# Reading a nanobody interface on PhnF

A run of β-strand is an awkward thing to grip. It offers greasy side chains that need covering and a polar backbone that needs partners wherever water is displaced. The site here, on the putative transcriptional regulator PhnF from Pseudomonadota, is built around such strands, with helices bearing charged residues nearby.

Target sequence: MMTARRSNTANSLTPEKRNGALMWQQIANTLGTEIRDRNFSATGKLPGESELAERFGVKRHTLRQAVAALQVQGLVRVEPGRGTFVQNDLLNYPLSRRTRYGDNLRAQGLQPGKQLLTAMEIPAPEHVAEQLKIQSGAAVLMIQTLDEADDQPIGLATSYYPAARFNGLLERLGDGSQISDILRHFGVADFVRAKSCITTQMPSEETARLLKQSVLRPLLCVENLDVDMNGVPVKYGETLFCGDRVQLAVTSGENS

Starting nanobody: QVQLVESGGGLVQAGGSLRLSCAASGRTRRFVLMGWFRQAQGKEREFVATIIFSIDSTYYTNSVKGRFTISRDDATNTVYLQMNSLKPEDTAIYYCAAAAYFLVWRPGDEDSYRYWGQGTQVTVSS

This is the structural model for those sequences.
Amino acid sequence: MMTARRSNTANSLTPEKRNGALMWQQIANTLGTEIRDRNFSATGKLPGESELAERFGVKRHTLRQAVAALQVQGLVRVEPGRGTFVQNDLLNYPLSRRTRYGDNLRAQGLQPGKQLLTAMEIPAPEHVAEQLKIQSGAAVLMIQTLDEADDQPIGLATSYYPAARFNGLLERLGDGSQISDILRHFGVADFVRAKSCITTQMPSEETARLLKQSVLRPLLCVENLDVDMNGVPVKYGETLFCGDRVQLAVTSGENS
Amino acid sequence: QVQLVESGGGLVQAGGSLRLSCAASGRTRRFVLMGWFRQAQGKEREFVATIIFSIDSTYYTNSVKGRFTISRDDATNTVYLQMNSLKPEDTAIYYCAAAAYFLVWRPGDEDSYRYWGQGTQVTVSS
């Protein structure tokens, strides 16, 4: 009695065994490749620890070391009681002369959100006054928001507007008006981004908590200067983007 | 409820230094800023210094710039005022003040500060 075979059923690969200090690293590398190849895209989650430990033929401690390494790399996020989520779908954020937060997110099929954290009139910090080309200590309107995509924090934005030009802006913001509509009221029908400067920084504990990310993951810091059609500064801003959720994109030439 | 407790006041000779501390207790909501005011005998209370937590920006009255430094310690929820090169005219009761929320704020506007400490005496002798 002969039975025809169609194909090998692929078994889970047993990782190459070496000194105990290298097993978790090989597991992390294997899972990292599978994440980049989108092998978990249907669920957005890794299998449970027991399942992965069985697959790789290791104790749970060794698997947890591998998952911790993936989390440090920004490839996964562990949510206690809910599982290990894959972080390979970065939000694309174009840097262009006419970048608009809400429009960019909607074009990607995401629901934009902003949570107002702070809004106040203050004497301008020295670097803000320099950027806005106003006198040191002149009043500015400072607005800080937690920026969201589909209710997930992606950035912490701080914006400064010259108070002399935009007197009354904070009151209008409190009534629910959109910033672009408010600026139009002040005679700024259009504006463009004159420059963007990008750096990195590590989050404070407070910033990491607000962004729901690890203090061990870096932020992308984007400083922006927006000008009106006469080249006069309208807004200086700084956004701290979650580096494991956002990528910044520049297209050569005139951008959208 | 929320209480601000100042400490570190005292008597010091001109040219000396003091460090004032302000600890917040009874935490019901996060403060957005904390600062210091002072009141000399027979005078109105005046602004000294404030720090805005979200941007770590500091503001000083002109008479203390370069001599006083406001700072904070997130681990202990404490704001400090380091006072160097003290002068007899710095003699006053020093008050800690804080705000948890407001729409419009200016450093010297007392009405913007909802929470006040009891004050600590600083006396600078000749």
């Amino acid at each position: 009695m002969m039975t025809a075979r169609r194909s090998n059923t692929a078994n889970s690969l047993t990782p190459e065994k070496r000194n105990g200090a290298l097993m978790w690293q090989q597991i992390a590398n294997t899972l990292g490749t599978e994440i980049r190849d989108r092998n978990f895209s249907a669920t957005g989650k890794l299998p449970g620890e027991s399942e992965l430990a069985e697959r790789f033929g290791v104790k749970r401690h060794t698997l947890r070391q591998a998952v911790a390494a993936l989390q440090v790399q920004g490839l996964v996020r562990v949510e206690p009681g809910r599982g290990t989520f894959v972080q390979n779908d970065l939000l694309n954020y174009p840097l262009s002369r006419r970048t608009r937060y809400g429009d960019n997110l909607r074009a990607q099929g995401l629901q934009p959100g902003k949570q107002l954290l702070t809004a106040m009139e203050i004497p301008a910090p020295e670097h803000v006054a320099e950027q806005l080309k106003i006198q040191s200590g002149a009043a500015v309107l400072m607005i800080q928001t937690l920026d969201e995509a589909d209710d997930q924090p992606i950035g912490l934005a701080t914006s400064y507007y010259p108070a002399a030009r935009f007197n009354g802006l904070l009151e209008r913001l409190g009534d629910g008006s959109q910033i672009s509509d408010i600026l139009r009221h002040f005679g700024v029908a259009d504006f463009v981004r004159a420059k963007s400067c990008i750096t990195t920084q590590m989050p404070s504990e407070e910033t990491a908590r607000l962004l729901k990310q690890s203090v061990l993951r870096p932020l992308l810091c984007v400083e922006n200067l927006d000008v009106d059609m006469n080249g006069v500064p309208v807004k200086y801003g700084e956004t701290l983007f979650c580096g494991d959720r956002v990528q910044l994109a520049v297209t050569s030439g005139e951008n959208s | 409820q929320v209480q601000l407790v100042e400490s570190g006041g005292g008597l010091v000779q001109a040219g000396g230094s003091l460090r004032l501390s302000c600890a917040a207790s009874g935490r019901t909501r996060r403060f957005v800023l904390m600062g210091w005011f002072r009141q000399a005998q027979g005078k109105e209370r005046e602004f000294v210094a404030t720090i805005i937590f979200s941007i770590d920006s500091t503001y000083y009255t002109n008479s203390v710039k370069g001599r006083f430094t406001i700072s904070r310690d997130d681990a202990t929820n404490t704001v400090y005022l380091q006072m160097n090169s003290l002068k007899p005219e710095d003699t006053a009761i020093y008050y800690c003040a804080a705000a948890a929320y407001f729409l419009v704020w200016r450093p010297g506007d007392e009405d913007s500060y909802r929470y006040w400490g009891q004050g600590t005496q600083v006396t600078v002798s000749s």

All structures and binding outcomes here come from computation, and none from measurement. Residues are numbered sequentially along each chain, without an antibody scheme.

At the start, binder residues V32 (CDR1), I52 and Y59 (CDR2), and W105 and P107 (CDR3) cover the target's M120, I122 and P123. Binder R30 and R106 form salt bridges with target E206 and E121, respectively. Each mutant is made from the running best and compared with it.

## CDR2 and the surface around the target's I122

Together, I55F and V104L produce looser predicted binding. Binder I55 only grazes target I122, P125, M142, T158 and Y160, while V104 in CDR3 brushes target E171. Both replacements are bulkier and may crowd the interface, but the mutant has no reliable pose to confirm this.

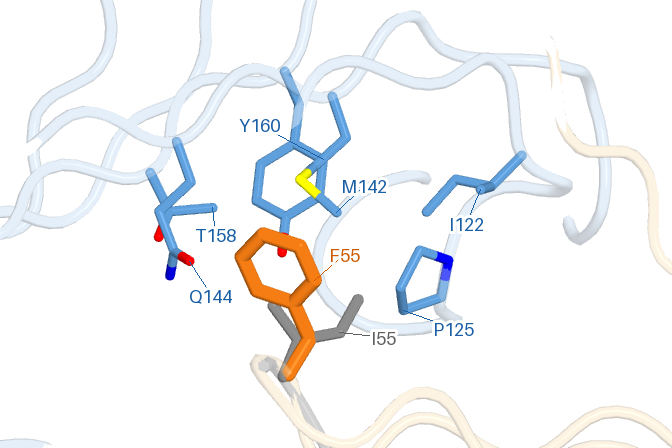
I55F, overlaid on the earlier pose near target I122, M142 and Y160, with the old side chain gray, the new one orange and target residues blue. Each close-up shows one of several predicted models, with close polar atoms joined by dashes; the text goes by what most predictions agree on, which may be fewer bonds.

Our calculations indicate that I52S with Y59I disfavors complex formation. Binder I52 covers target M120 and I122, and Y59 lies against P123 while hydrogen-bonding to its backbone. The mutant cannot be placed with confidence. Serine offers little greasy surface and isoleucine has no hydroxyl, so either could be responsible.

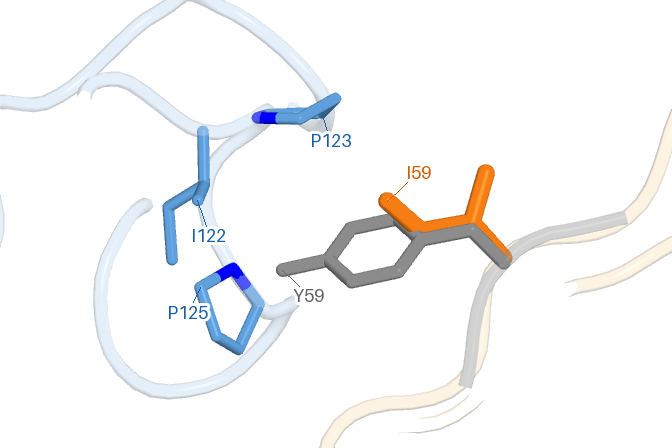
Y59I, overlaid on the earlier pose beside target I122, P123 and P125.

With S54T and S57E, predicted affinity rises. Both serines make only marginal contact, whereas T54 presses against target Q144 and hydrogen-bonds to it, and E57 rests on the target's loop residue P125. Threonine adds a methyl while keeping a hydroxyl, and glutamate reaches farther, so either may help. Both are carried forward.

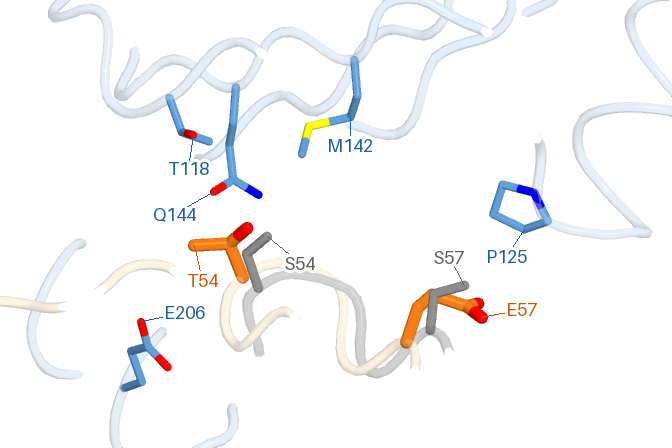
S54T and S57E, with target Q144, M142 and P125.

Introduced alone, Y59F compromises predicted affinity. The ring still lies on target P123 and now meets I122, but the hydrogen bond to the P123 backbone is gone. Binder V32 gains contact with target T118, and binder Y101 a hydrogen bond to E206, yet these apparently cannot make up for the missing hydroxyl.

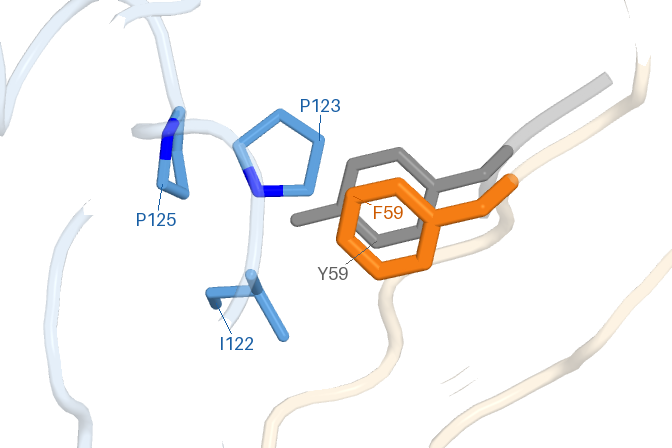
Y59F beside target I122 and P123.

## The three loops along the target's strand

The L33M and P107L mutant should bind more tightly than the running best. In CDR1, M33 settles onto target M120, which leucine scarcely reached. In CDR3, L107 covers target I122, where proline lay on P123. The V32 and Y101 contacts just described appear here too, and binder F102 pairs its backbone with target L117. Better hydrophobic coverage is a plausible cause, though the credit cannot be divided. Both substitutions are kept.

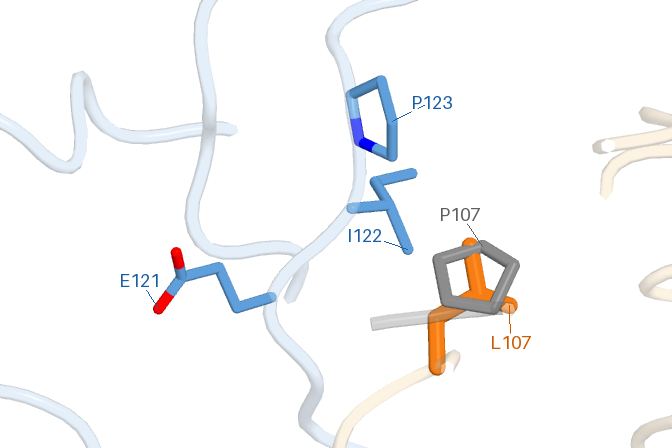
P107L beside target E121, I122 and P123.

F53L with Y59N produces much looser predicted binding, with no dependable pose. Binder F53 has no steady target contact, while Y59 covers I122 and P123 and bonds to the P123 backbone. Asparagine can donate a hydrogen bond but is probably too short to replace tyrosine. F53 could also matter by supporting its own loop.

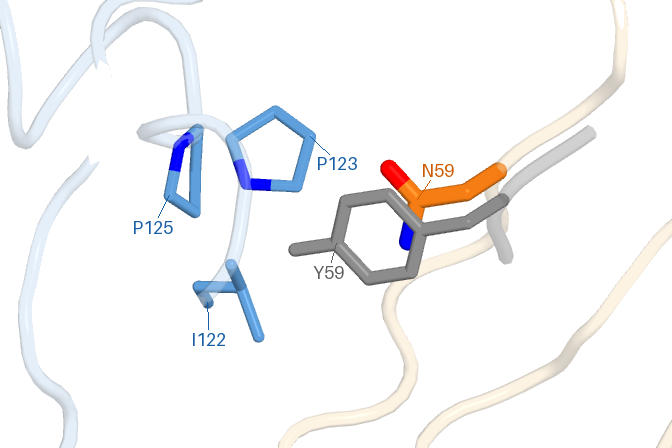
Y59N near target I122, P123 and P125.

V104F with L107Y is calculated to disfavor the complex. Binder F104 makes a backbone hydrogen bond with target A119, which valine only skimmed, and Y107 extends leucine's contact with I122 to include P123. These gains do not explain the result, although two added rings may be hard to accommodate.

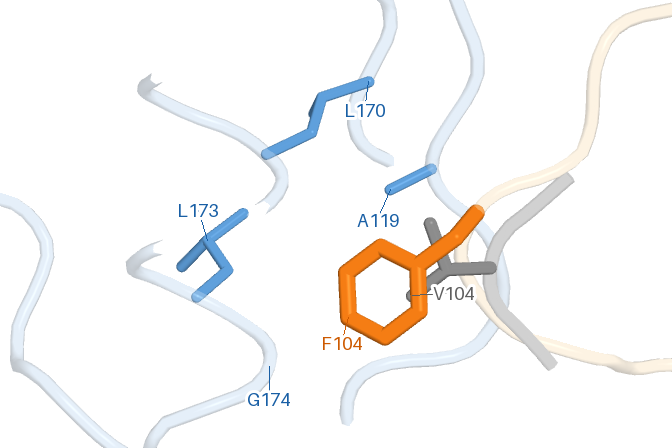
V104F among target A119, L170, L173 and G174.

With Y59E, predicted affinity falls sharply and no convincing pose remains. Glutamate lacks the ring that covers target I122 and P123, and its carboxylate cannot donate a hydrogen bond to a backbone carbonyl. Burying a charge there is probably costly too.

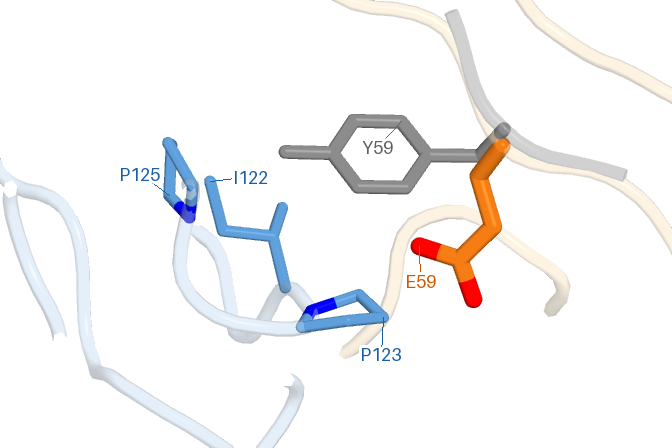
Y59E, overlaid on the earlier pose near target I122 and P123.

Introduced together, I55L and F102M lower predicted affinity. Binder L55 rests on target M142, as isoleucine does. Binder M102 keeps the backbone bond to L117 and adds side-chain contact with L116 and L117. The binder's framework residue D74 also comes near target E205, a possible repulsion, but the contacts give no clear cause.

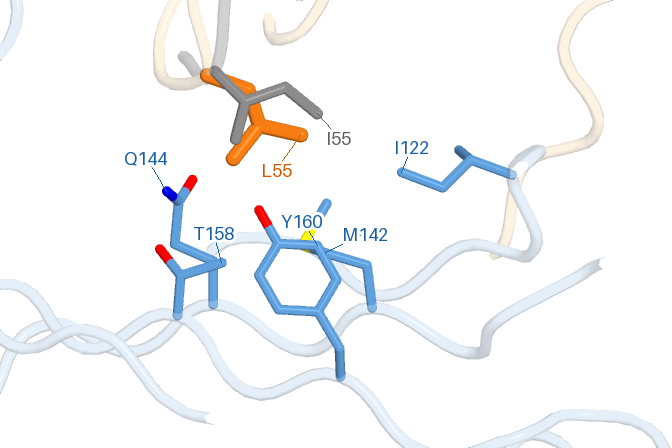
I55L among target I122, M142 and Y160.

The Y101V mutant should bind about as well as the running best. Binder Y101 lies on target L117 and hydrogen-bonds to E206, whereas valine merely grazes T118, and the backbone bond from binder F102 to L117 also disappears. The contacts do not explain this tolerance, which suggests that the tyrosine contributes less than it appears to. The running best retains Y101.

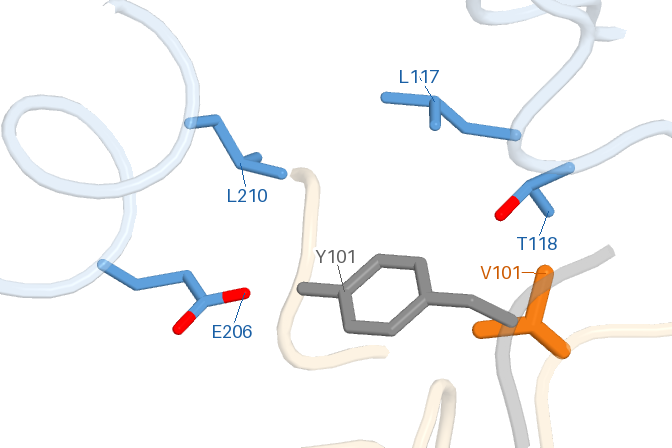
Y101V near target L117, T118 and E206.

## The flanks and center of the site

F53I with E57P produces much looser predicted binding. Binder I53 just reaches target E206, where phenylalanine had no steady contact, and I52 gains contact with I122, but P57 gives up glutamate's hold on P125. Proline may also distort CDR2. Both mutants that replace F53 fare poorly, though neither isolates it.

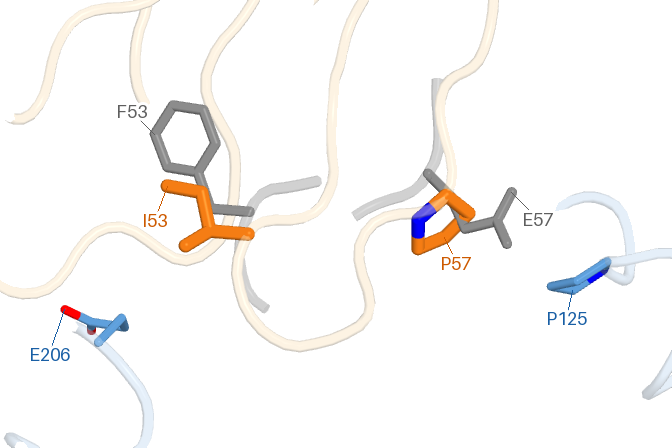
E57P and F53I, with target P125 and E206.

Our calculations indicate that V32S with L107P disfavors complex formation. Binder S32 only skims target T118 and M120, where valine sat firmly on T118. The restored proline leaves I122 and grazes E121. Binder F102 gains contact with target L116, but the loss of two nonpolar contacts probably outweighs this.

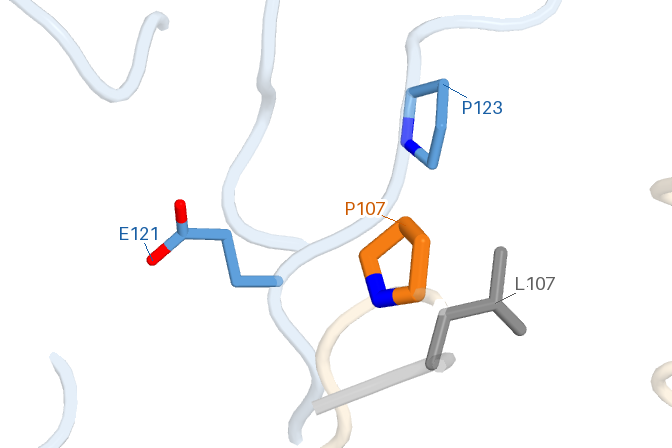
L107P near target E121 and P123, with the old binder overlaid on the new pose.

With R30Y and L103D, predicted affinity falls steeply, and the mutant has no trustworthy pose. Binder R30 forms a salt bridge with target E206, though it also sits near the like-charged R209. Binder L103 lightly touches target T118 and A119. Losing the bridge could hurt, as could placing a carboxylate against the strand.

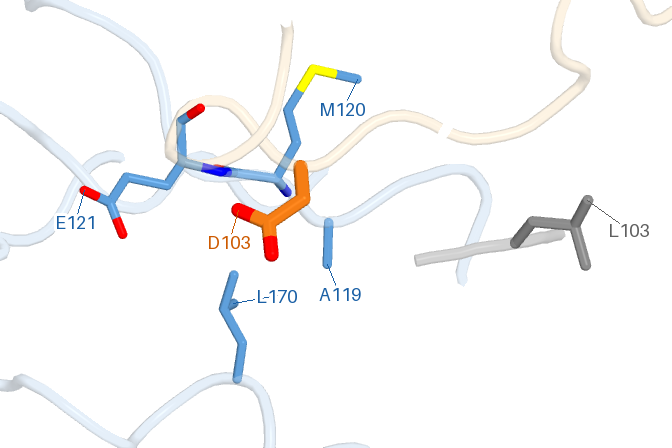
L103D, overlaid on the earlier pose near target A119, M120 and E121.

I52Y on its own severely compromises predicted affinity. Isoleucine fits against target M120, while the tyrosine mutant yields no reliable pose. A long, rigid ring is probably too large for this spot. Taken with the earlier serine mutant, this suggests a preference for a medium-sized aliphatic side chain.

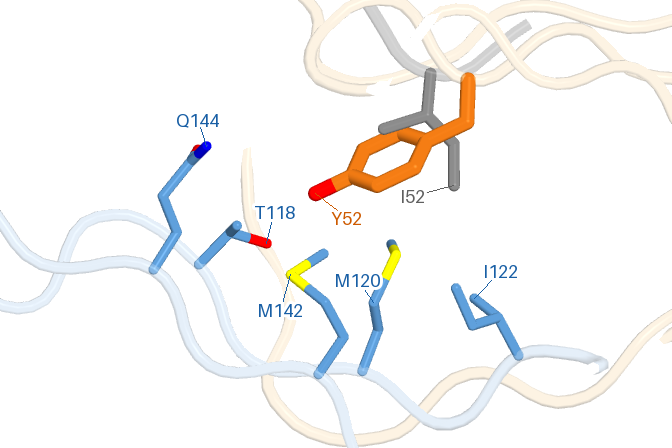
I52Y among target M120, I122 and M142.

The I55D and Y101P mutant should bind far less tightly than the running best, and its placement is uncertain. Aspartate puts a charge where binder I55 covers target M142. Proline removes Y101's contacts with L117 and E206, but valine loses these harmlessly, so the buried charge or proline's backbone constraint is the likelier cause.

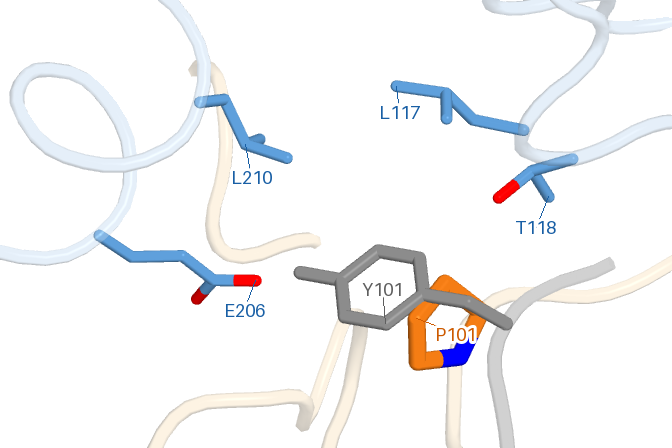
Y101P near target L117, T118 and E206.

Y59F with R106M produces much looser predicted binding, again without a credible pose. The first substitution removes the hydroxyl that bonds to target P123. The second removes a salt bridge, which in the running best joins binder R106 to target E171. The drop exceeds that for Y59F alone, hinting that arginine helps, although the two mutants have different parents.

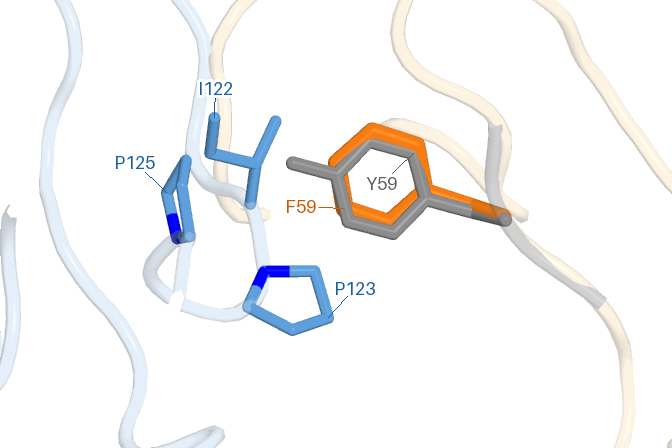
Y59F, overlaid on the earlier pose beside target I122 and P123.

F102G is calculated to strongly favor complex formation. Binder F102 makes a backbone hydrogen bond with target L117. Glycine keeps this pairing, adds another with A119, and bonds through its backbone to T118. With no side chain and more torsional freedom, it probably lets CDR3 lie closer along the strand. The substitution is kept.

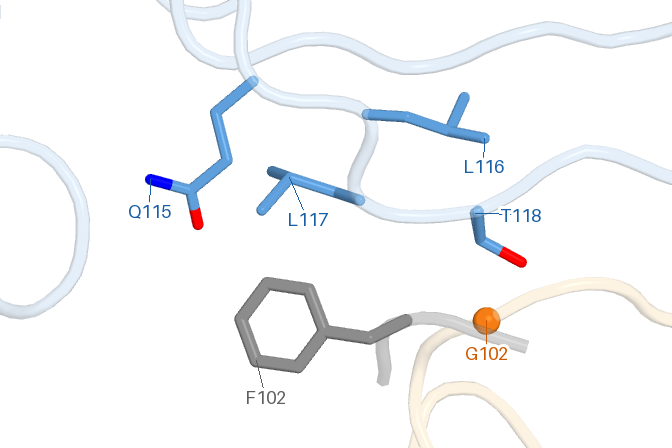
F102G beside target L116, L117 and T118.

## The assembled interface

The F102G mutant is the best design overall, and also carries L33M, S54T, S57E and P107L. It has a confidently modelled interface and is predicted to bind far more tightly than the starting nanobody.

Final sequence: QVQLVESGGGLVQAGGSLRLSCAASGRTRRFVMMGWFRQAQGKEREFVATIIFTIDETYYTNSVKGRFTISRDDATNTVYLQMNSLKPEDTAIYYCAAAAYGLVWRLGDEDSYRYWGQGTQVTVSS

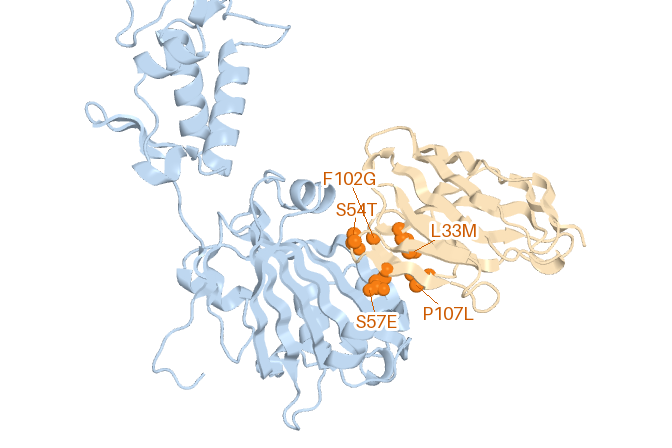
The final complex, with the target pale blue, the binder pale orange and side chains that differ from the start as orange spheres.

## What this target wants

The predictions favor a CDR3 that pairs its backbone with the target's strand from L117 to A119. Glycine at binder position 102 gives the largest gain, and in the final model V104 also bonds to target A119, while L103 rests on A119 and W105 on L170 and E171.

They also favor moderately sized nonpolar side chains over the target's hydrophobic surface: binder V32 and I52 on M120, L107 on I122, and I55 on M142. Binder position 59 does best with tyrosine, whose ring and hydroxyl both engage target P123. Binder T54 on Q144 and E57 on P125 are favored as a pair, while position 101 tolerates valine.

The clearest things to avoid are tyrosine at binder position 52 and loss of the hydroxyl at 59. Paired substitutions also caution against aspartate at 55 or 103, proline at 57 or 101, and added rings at 55, 104 or 107. Replacing F53, R30 or R106 looks risky too, although neither arginine retains a salt bridge in the final model.